User: The target is the bacterial fluoride-specific ion channel FluC.

Target sequence: MFEKLALVALAGAAGTLARYWLSGVVYEVAGRDFPWGTAVVNILGCFLFGLVWELGGERMLLRTESRLVLLTGFMGAFTTFSTFIFESSAFLEDGRILPALANVGFQTVLGFAAMFGGLLLGRLL

Starting antibody Fv: VH: EVQLVESGGGLVQPGGSLRLSCAASGFRFSVRSMNWVRQAPGKGLEWVGEIKDKANGDTTHYAESVKGRFTISRDDSKNSLYLQMNSLKTEDTAVYYCARTGLYFGTPGRIPSGLDPWGQGTTVTVSS VL: DIVMTQTPLSLSVTPGQPASISCKSSQSLVDSDGYTYLNWVLQKPGQSPQRLIYEASFRDSGVPDRFSGSGSGTDFTLKISRVEAEDVGVYYCMQSLEPPTFGQGTKLEIK

Modelled complex:
Amino acid sequence: MFEKLALVALAGAAGTLARYWLSGVVYEVAGRDFPWGTAVVNILGCFLFGLVWELGGERMLLRTESRLVLLTGFMGAFTTFSTFIFESSAFLEDGRILPALANVGFQTVLGFAAMFGGLLLGRLL
Amino acid sequence: EVQLVESGGGLVQPGGSLRLSCAASGFRFSVRSMNWVRQAPGKGLEWVGEIKDKANGDTTHYAESVKGRFTISRDDSKNSLYLQMNSLKTEDTAVYYCARTGLYFGTPGRIPSGLDPWGQGTTVTVSS
Amino acid sequence: DIVMTQTPLSLSVTPGQPASISCKSSQSLVDSDGYTYLNWVLQKPGQSPQRLIYEASFRDSGVPDRFSGSGSGTDFTLKISRVEAEDVGVYYCMQSLEPPTFGQGTKLEIK
Repeated sequence: MFEKLALVALAGAAGTLARYWLSGVVYEVAGRDFPWGTAVVNILGCFLFGLVWELGGERMLLRTESRLVLLTGFMGAFTTFSTFIFESSAFLEDGRILPALANVGFQTVLGFAAMFGGLLLGRLL
Repeated sequence: EVQLVESGGGLVQPGGSLRLSCAASGFRFSVRSMNWVRQAPGKGLEWVGEIKDKANGDTTHYAESVKGRFTISRDDSKNSLYLQMNSLKTEDTAVYYCARTGLYFGTPGRIPSGLDPWGQGTTVTVSS
Repeated sequence: DIVMTQTPLSLSVTPGQPASISCKSSQSLVDSDGYTYLNWVLQKPGQSPQRLIYEASFRDSGVPDRFSGSGSGTDFTLKISRVEAEDVGVYYCMQSLEPPTFGQGTKLEIK
């Protein structure tokens, strides 16, 4: 019991740090005029979620506890819905409706594509 | 397109008063902090003061050189920023710019930093 | 008040050559949030000021990539890798950690 909770907590901390570092790197490369940092972590997270899910299925590389740690713990902290919504709403507060719709649409569409890509890759491995 | 247009500049005698206006367009004025910056002839830039957005209570801050003489106000219903200048001195002769506090995406949220955009400026001349 | 000191105050550069402007603050411009509140502003002849660089190193939209900002804490540098005729003007560093203060300005001229 306590070992499982500790691993989930540590995975969450790792996921948070990974999001912090990756989004920072993305902002340094792409600039801060659009929320590219959040977009990249969310889309990549969708891909990794799909991959981890398939590797835990018939491949039997992951136990149920490992799925909990990786998917609930790490991926749960690595991606962010609240930041995504905040950043989209910030465009609306600025009176910029087209960038707001673009962010929502682009992340949703590429999120689905990345998830299916991850699932497909996991089946091939 | 974001635009800031200053008006109200002119010639005034020492000890006089003048009111500057800045018309804002292309963004939601009420959620943004605004600034006045001046530039004396042949000199560098000097910050005059700021007024915070509505959520931060429209609080104002001033440079020491103008404190007590200048008053910044805003009318969010008219998308307008104002600078009331009293007890004018020859040292107040300058081009006056309005400027919006910048806002950038961060981790997390948004970071207020710098000034963008700037208006075209309005000239105030204080001389006898 | 945070004092901003620029060097040099005047700079003449042959077109195509690099230029470098230094800015030093009297205290650290890094806040507890980890962000650096240093900006670079250009005022071209006869124009109003315009933002070039925010957070010490990020180019504003539309700013050519020959402009780069760097620095830490109290020491900052604006570099232009190849100066062009359109880059003429006065460059200011500016802090926005406290009520804004500006450097003295660096006038860039073409030889």

All structures and binding effects discussed here are computed, not measured.

What does H:T107A+H:R110D do in round 1? H: and L: mark the antibody's heavy and light chains, each numbered sequentially, and target residues have no prefix.

Advisor: The modelled interface deteriorates. In the starting design, H:T107 rests against Y20, while H:R110 touches A90 and forms a salt bridge with D94. The variant has no reliable pose, so its contacts are unknown. Aspartate could repel D94, and alanine offers Y20 less surface, but their effects cannot be separated. The starting design remains the baseline.

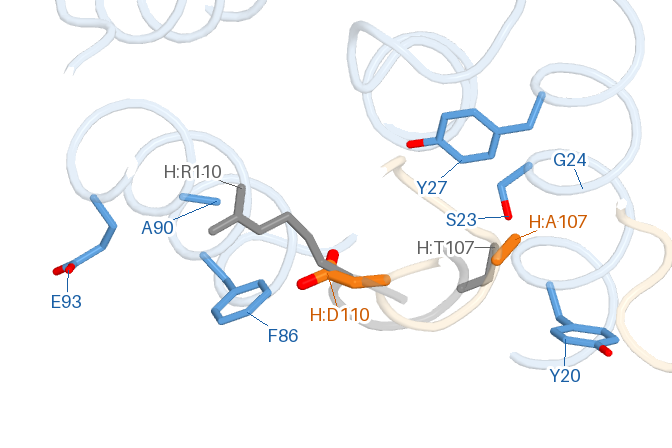
H:T107A+H:R110D near target Y20, A90 and E93, with old side chains gray, new ones orange and target residues blue. Only one of the repeated predictions is pictured each time, with dashes for its possible hydrogen bonds; the text counts only contacts that most of the models share.

User: What about H:F105M in round 2?

Advisor: This mutation makes the modelled interface deteriorate. H:F105, in CDR-H3, nestles among Y27, R32, D33, F34, P35, E87 and F91, and its backbone hydrogen-bonds to R32. The methionine variant cannot be placed with confidence. A flexible chain probably fills this partly aromatic pocket less well than a flat, rigid ring.

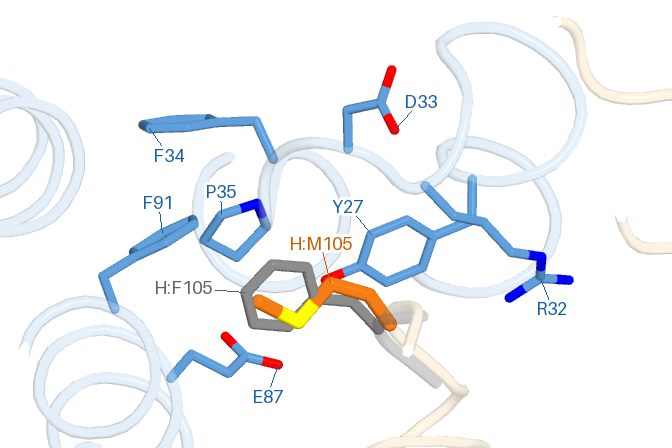
H:F105M among target Y27, F34, P35 and F91.

User: Round 3 is H:F105K+L:Y54Q. How does it fare?

Advisor: The modelled interface deteriorates sharply, and no dependable pose emerges. The framework residue L:Y54 normally lies against R32 and hydrogen-bonds to its backbone. Glutamine may not reproduce that arrangement, while lysine would bring a charge into the phenylalanine's pocket. Either mutation could be responsible.

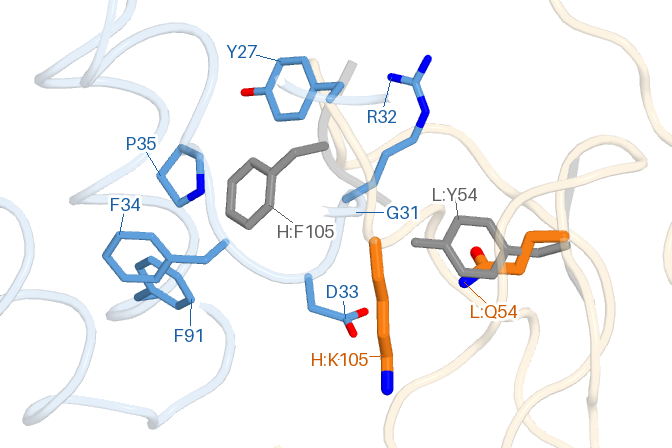
H:F105K+L:Y54Q laid onto the baseline pose, with target R32, D33, F34 and F91.

User: And H:F105R+L:E55R in round 4?

Advisor: There is a large deterioration in the modelled interface. In the baseline, L:E55 of CDR-L2 forms a salt bridge with R32. Reversing its charge plausibly turns attraction into repulsion, just as the pocket loses its phenyl ring. Without a trustworthy pose for the variant, that remains an inference.

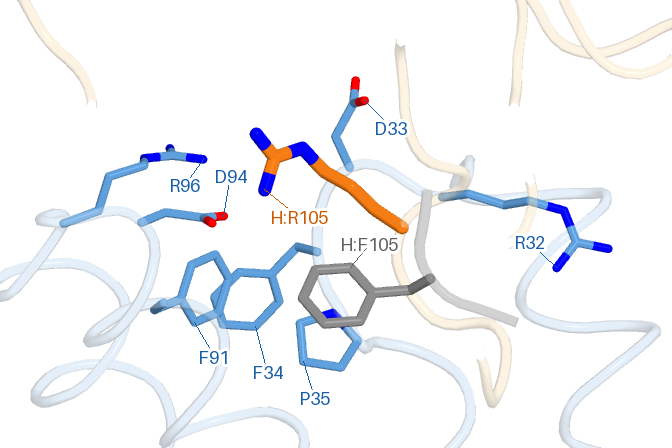
H:F105R superimposed on the baseline pose, beside target R32, F34, P35 and F91.

User: What comes of L:E55W+L:F58W in round 5?

Advisor: Again the modelled interface deteriorates badly. The pair removes the acid that meets R32 and enlarges L:F58, which lies against E28, G31 and R32. Two tryptophans may crowd this part of CDR-L2, though the variant's placement is too uncertain to tell.

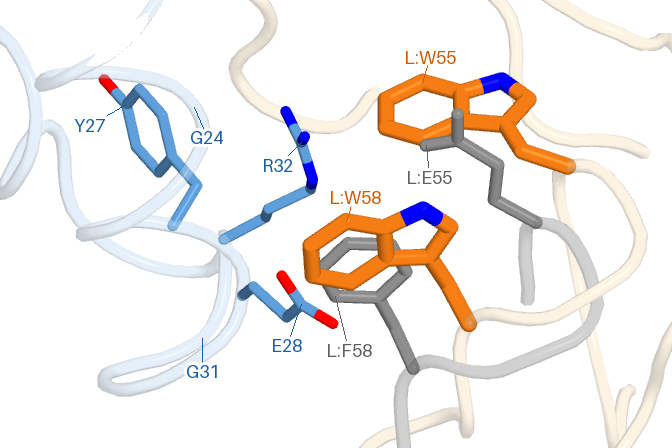
L:E55W+L:F58W with target E28, G31 and R32.

User: How does H:Y104L do in round 6?

Advisor: The modelled interface improves greatly, and this variant becomes the baseline. Leucine sits against R32, as tyrosine does at this CDR-H3 position. Elsewhere, H:F27 gains contact with D94 and L:Y54 gains a hydrogen bond to the D33 backbone, while L:F58 loses touch with R32. The smaller side chain may let the loops settle better, although the local contact does not explain so large a gain.

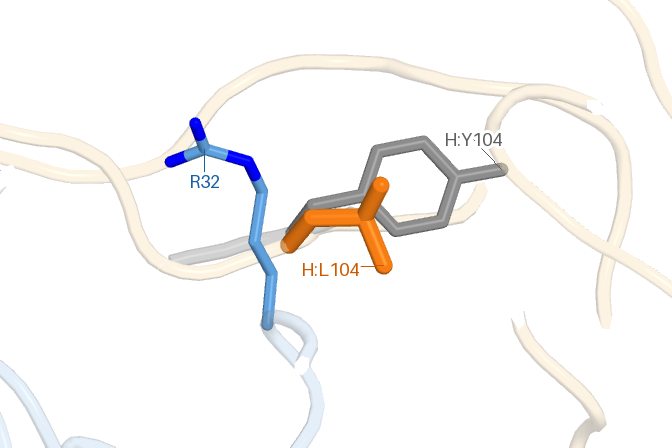
H:Y104L beside target R32.

User: Round 7 tries H:R110Y+L:Y35N. What happens?

Advisor: Against the new baseline, the modelled interface deteriorates severely. H:Y110 touches F86 and A90 but cannot keep arginine's salt bridge with D94. In CDR-L1, L:N35 still touches and hydrogen-bonds to R32, like the tyrosine it replaces. H:T107 also loses its baseline contacts with S23 and Y27. The missing charge pair is a reasonable suspect, but neither mutation is tested alone.

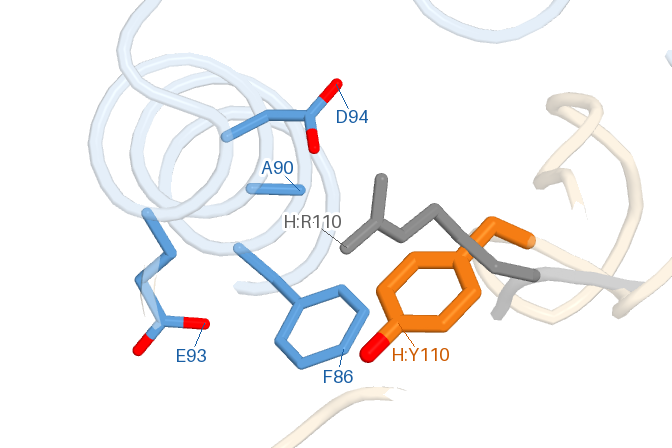
H:R110Y with target F86, A90, E93 and D94.

User: What does L:Y54L do in round 8?

Advisor: It causes a steep deterioration of the modelled interface. Tyrosine lies against R32 and hydrogen-bonds to the backbone of both R32 and D33, whereas leucine merely touches D33. H:F105 also loses its packing against R32, and L:D60 ends up near the similarly charged D33. A long aromatic side chain with a polar tip seems important for holding this target loop.

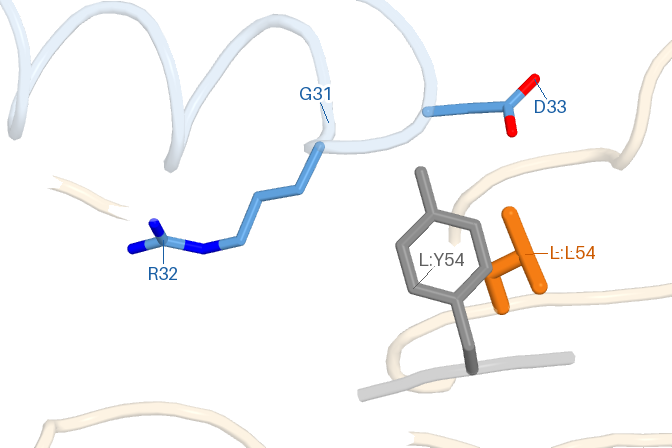
L:Y54L next to target G31, R32 and D33.

User: And round 9, H:F105Y+H:R110H?

Advisor: The modelled interface deteriorates heavily, leaving no credible pose. Tyrosine adds a hydroxyl that the H:F105 pocket may not accommodate. Histidine is shorter than arginine and mostly neutral, so it is unlikely to preserve the salt bridge with D94. Both could contribute.

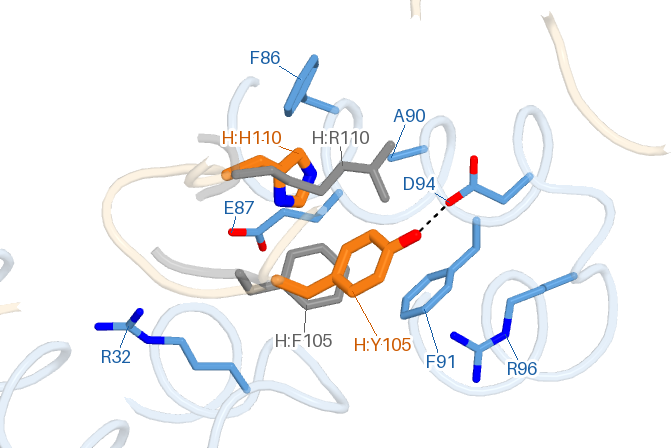
H:F105Y+H:R110H near target E87, A90, F91 and D94.

User: What is the effect of H:R28T in round 10?

Advisor: The modelled interface is essentially unchanged, so the baseline stays. H:R28, in CDR-H1, meets E93 through packing, a salt bridge and a hydrogen bond between backbones. Threonine loses the salt bridge but keeps the rest and adds a hydrogen bond to the E93 backbone, while H:V31 gains contact with E93. These gains may offset the loss.

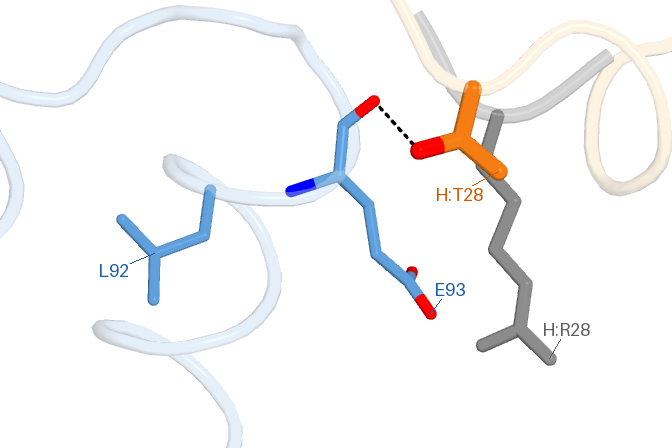
H:R28T beside target L92 and E93.

User: Round 11 pairs H:R28H+H:F105Y. How does that go?

Advisor: A major deterioration of the modelled interface follows. The pose is too uncertain to show what survives at E93 or in the pocket. Since H:R28 tolerates threonine and every variant replacing H:F105 has fared worse, suspicion falls on H:F105Y, though histidine may carry its own cost.

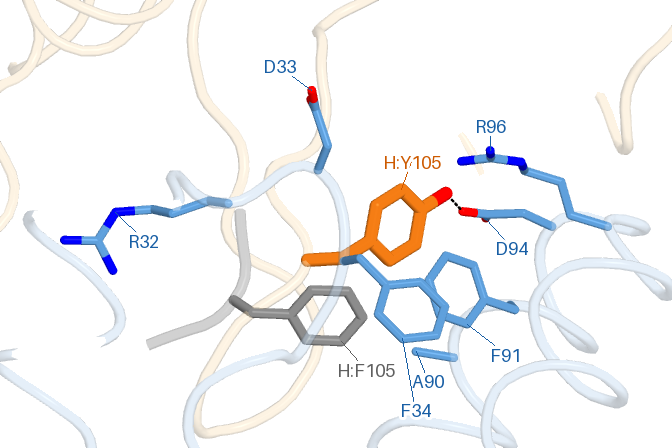
H:F105Y with target R32, D33, F34 and F91.

User: What about H:F27H+H:T107N in round 12?

Advisor: The modelled interface improves, and both mutations enter the baseline. H:H27 touches D94 just as phenylalanine does. H:N107 keeps threonine's contacts with S23 and Y27, reaches Y20, and hydrogen-bonds to S23 and the Y20 backbone. An amide that can both donate and accept hydrogen bonds appears well suited to this helix face, although the round does not isolate it.

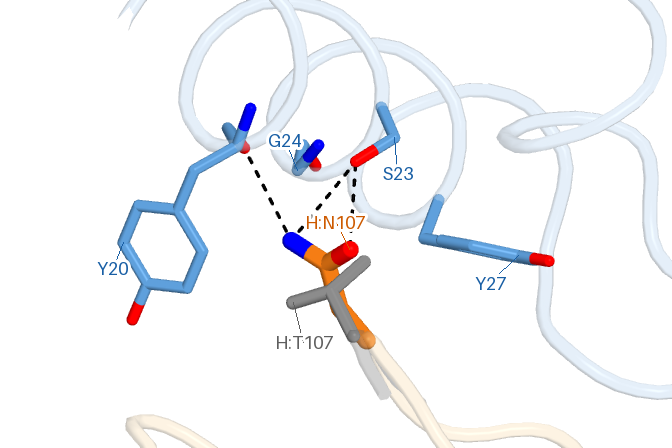
H:T107N against target Y20, S23, G24 and Y27.

User: How does H:G109V fare in round 13?

Advisor: Here the modelled interface deteriorates. Glycine only grazes F86, while valine presses against T83, F86 and E87. However, neighbouring H:R110 loses its contacts with F86 and A90 and its salt bridge to D94. H:R100 picks up a bridge to D94, apparently without making up the difference. The added bulk seems to displace a more useful neighbour.

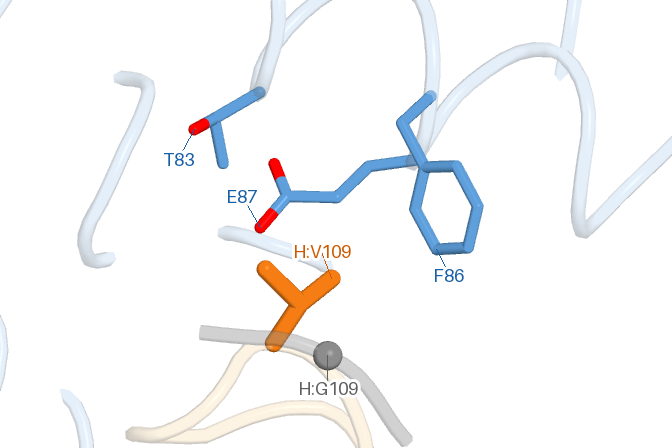
H:G109V facing target T83, F86 and E87.

User: Round 14 is H:R28T+H:N107P. What is the result?

Advisor: The pair makes the modelled interface deteriorate. Proline still touches Y20 and Y27 but loses S23 and asparagine's hydrogen bonds. H:T28 again trades its salt bridge for a hydrogen bond to the E93 backbone. Elsewhere, H:R110 gains a bridge to E93, and L:E55 comes near the like-charged E28. Because H:R28T alone is neutral on the previous baseline, proline is the likelier cause.

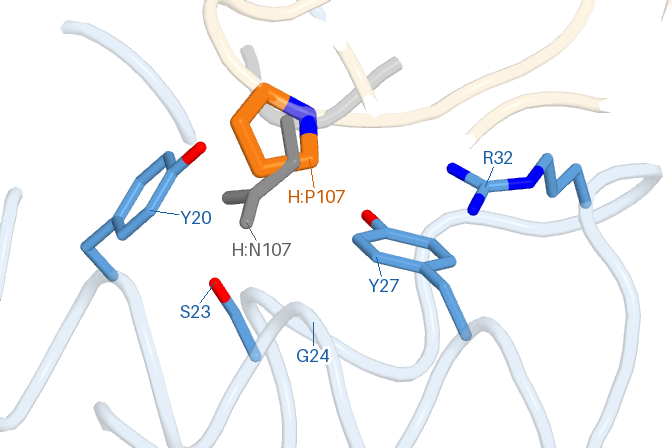
H:N107P with target Y20, S23 and Y27.

User: And H:N107E+H:I111R in round 15?

Advisor: The modelled interface deteriorates with these too. Glutamate keeps contact with Y20 and a hydrogen bond to S23, but gives up the bond to the Y20 backbone and the packing against S23 and Y27. H:I111 only brushes R32, and arginine there puts two positive charges close together. Poorer fit and repulsion may both play a part.

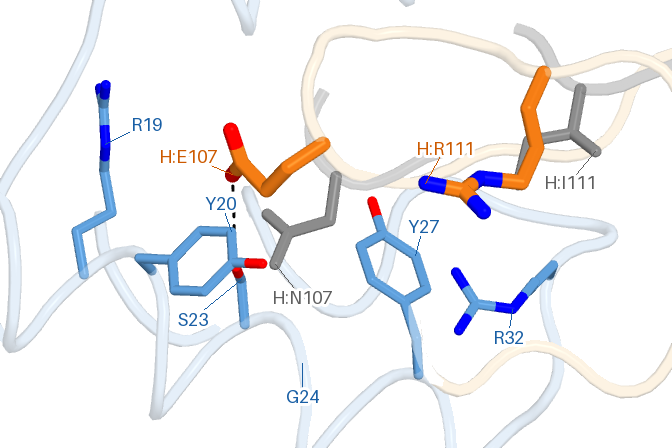
H:N107E+H:I111R near target Y20, S23, Y27 and R32.

User: What does L:F58N do in round 16?

Advisor: It brings a deterioration in the modelled interface. The baseline's phenylalanine covers V29, A30 and G31, where a target helix runs into a loop. Asparagine scarcely reaches G31, and L:Y54 loses its hydrogen bond to the D33 backbone. This patch seems to need more nonpolar surface than a small amide offers.

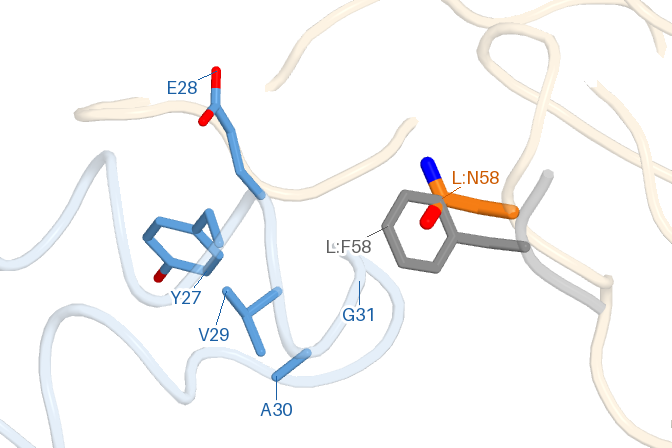
L:F58N beside target V29, A30 and G31.

User: How does H:H27F+H:V31S turn out in round 17?

Advisor: The modelled interface improves, and the pair is carried forward. H:F27 restores the starting residue and touches D94, as histidine does. H:S31, like valine, makes only glancing contact with E93. These contacts do not explain the gain, and neither mutation can take sole credit.

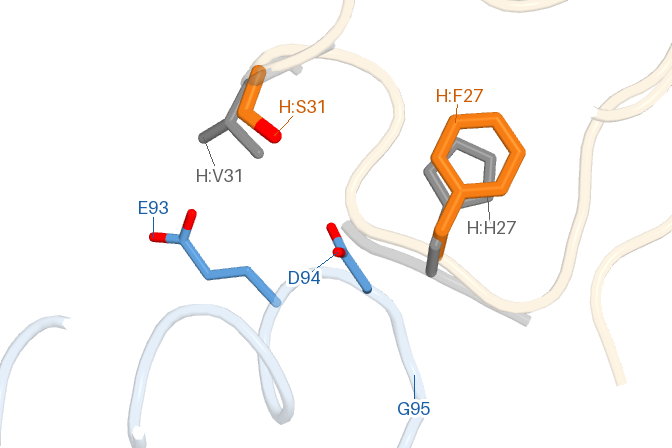
H:H27F+H:V31S with target E93, D94 and G95.

User: Which design comes out best overall?

Advisor: The round 17 design does. It differs from the start by H:V31S+H:Y104L+H:T107N, and its modelled interface is greatly improved and confidently predicted.

Final sequence: VH: EVQLVESGGGLVQPGGSLRLSCAASGFRFSSRSMNWVRQAPGKGLEWVGEIKDKANGDTTHYAESVKGRFTISRDDSKNSLYLQMNSLKTEDTAVYYCARTGLLFGNPGRIPSGLDPWGQGTTVTVSS VL: DIVMTQTPLSLSVTPGQPASISCKSSQSLVDSDGYTYLNWVLQKPGQSPQRLIYEASFRDSGVPDRFSGSGSGTDFTLKISRVEAEDVGVYYCMQSLEPPTFGQGTKLEIK

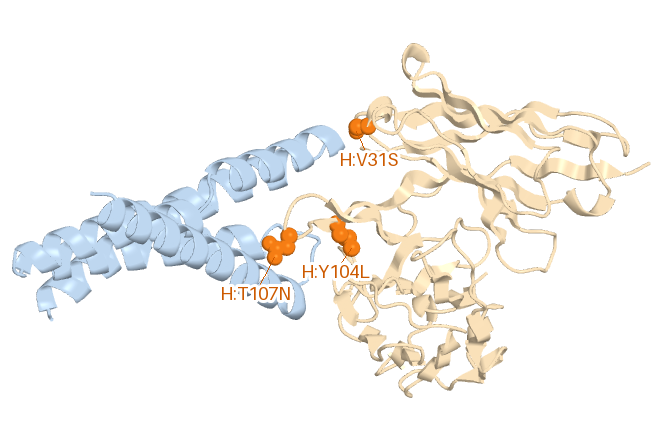
The whole final complex, with the target pale blue, the binder pale orange and side chains that differ from the start as orange spheres.

User: What does this target want from a binder?

Advisor: The predictions favor a close grip on the target loop from G31 to P35, centred on R32. Phenylalanine at H:F105 fills the adjoining pocket, L:Y54 hydrogen-bonds to the loop's backbone, and L:E55 supplies a negative partner for R32. H:L104, H:I111 and L:Y35 also surround that arginine, and leucine over tyrosine at H:L104 is the one gain traced to a single mutation.

On the nearby helices, they favor a neutral amide at H:N107 for Y20 and S23, a phenyl ring at L:F58 for V29 and A30, and a long, positive side chain at H:R110 that lies along F86 and A90 and pairs with D94. CDR-H1 also meets D94, through packing by H:F27 and a salt bridge from the antibody's own H:R32. The charge of H:R28 appears dispensable, at least with threonine in its place, and H:S31 has support only as part of a pair.

The predictions argue against replacing H:F105, removing the hydrogen bonds of L:Y54 or H:N107, putting a small polar residue at L:F58, or adding bulk at H:G109. Less directly, the paired mutations warn against placing positive charge beside target R32 or giving up the salt bridges to R32 and D94.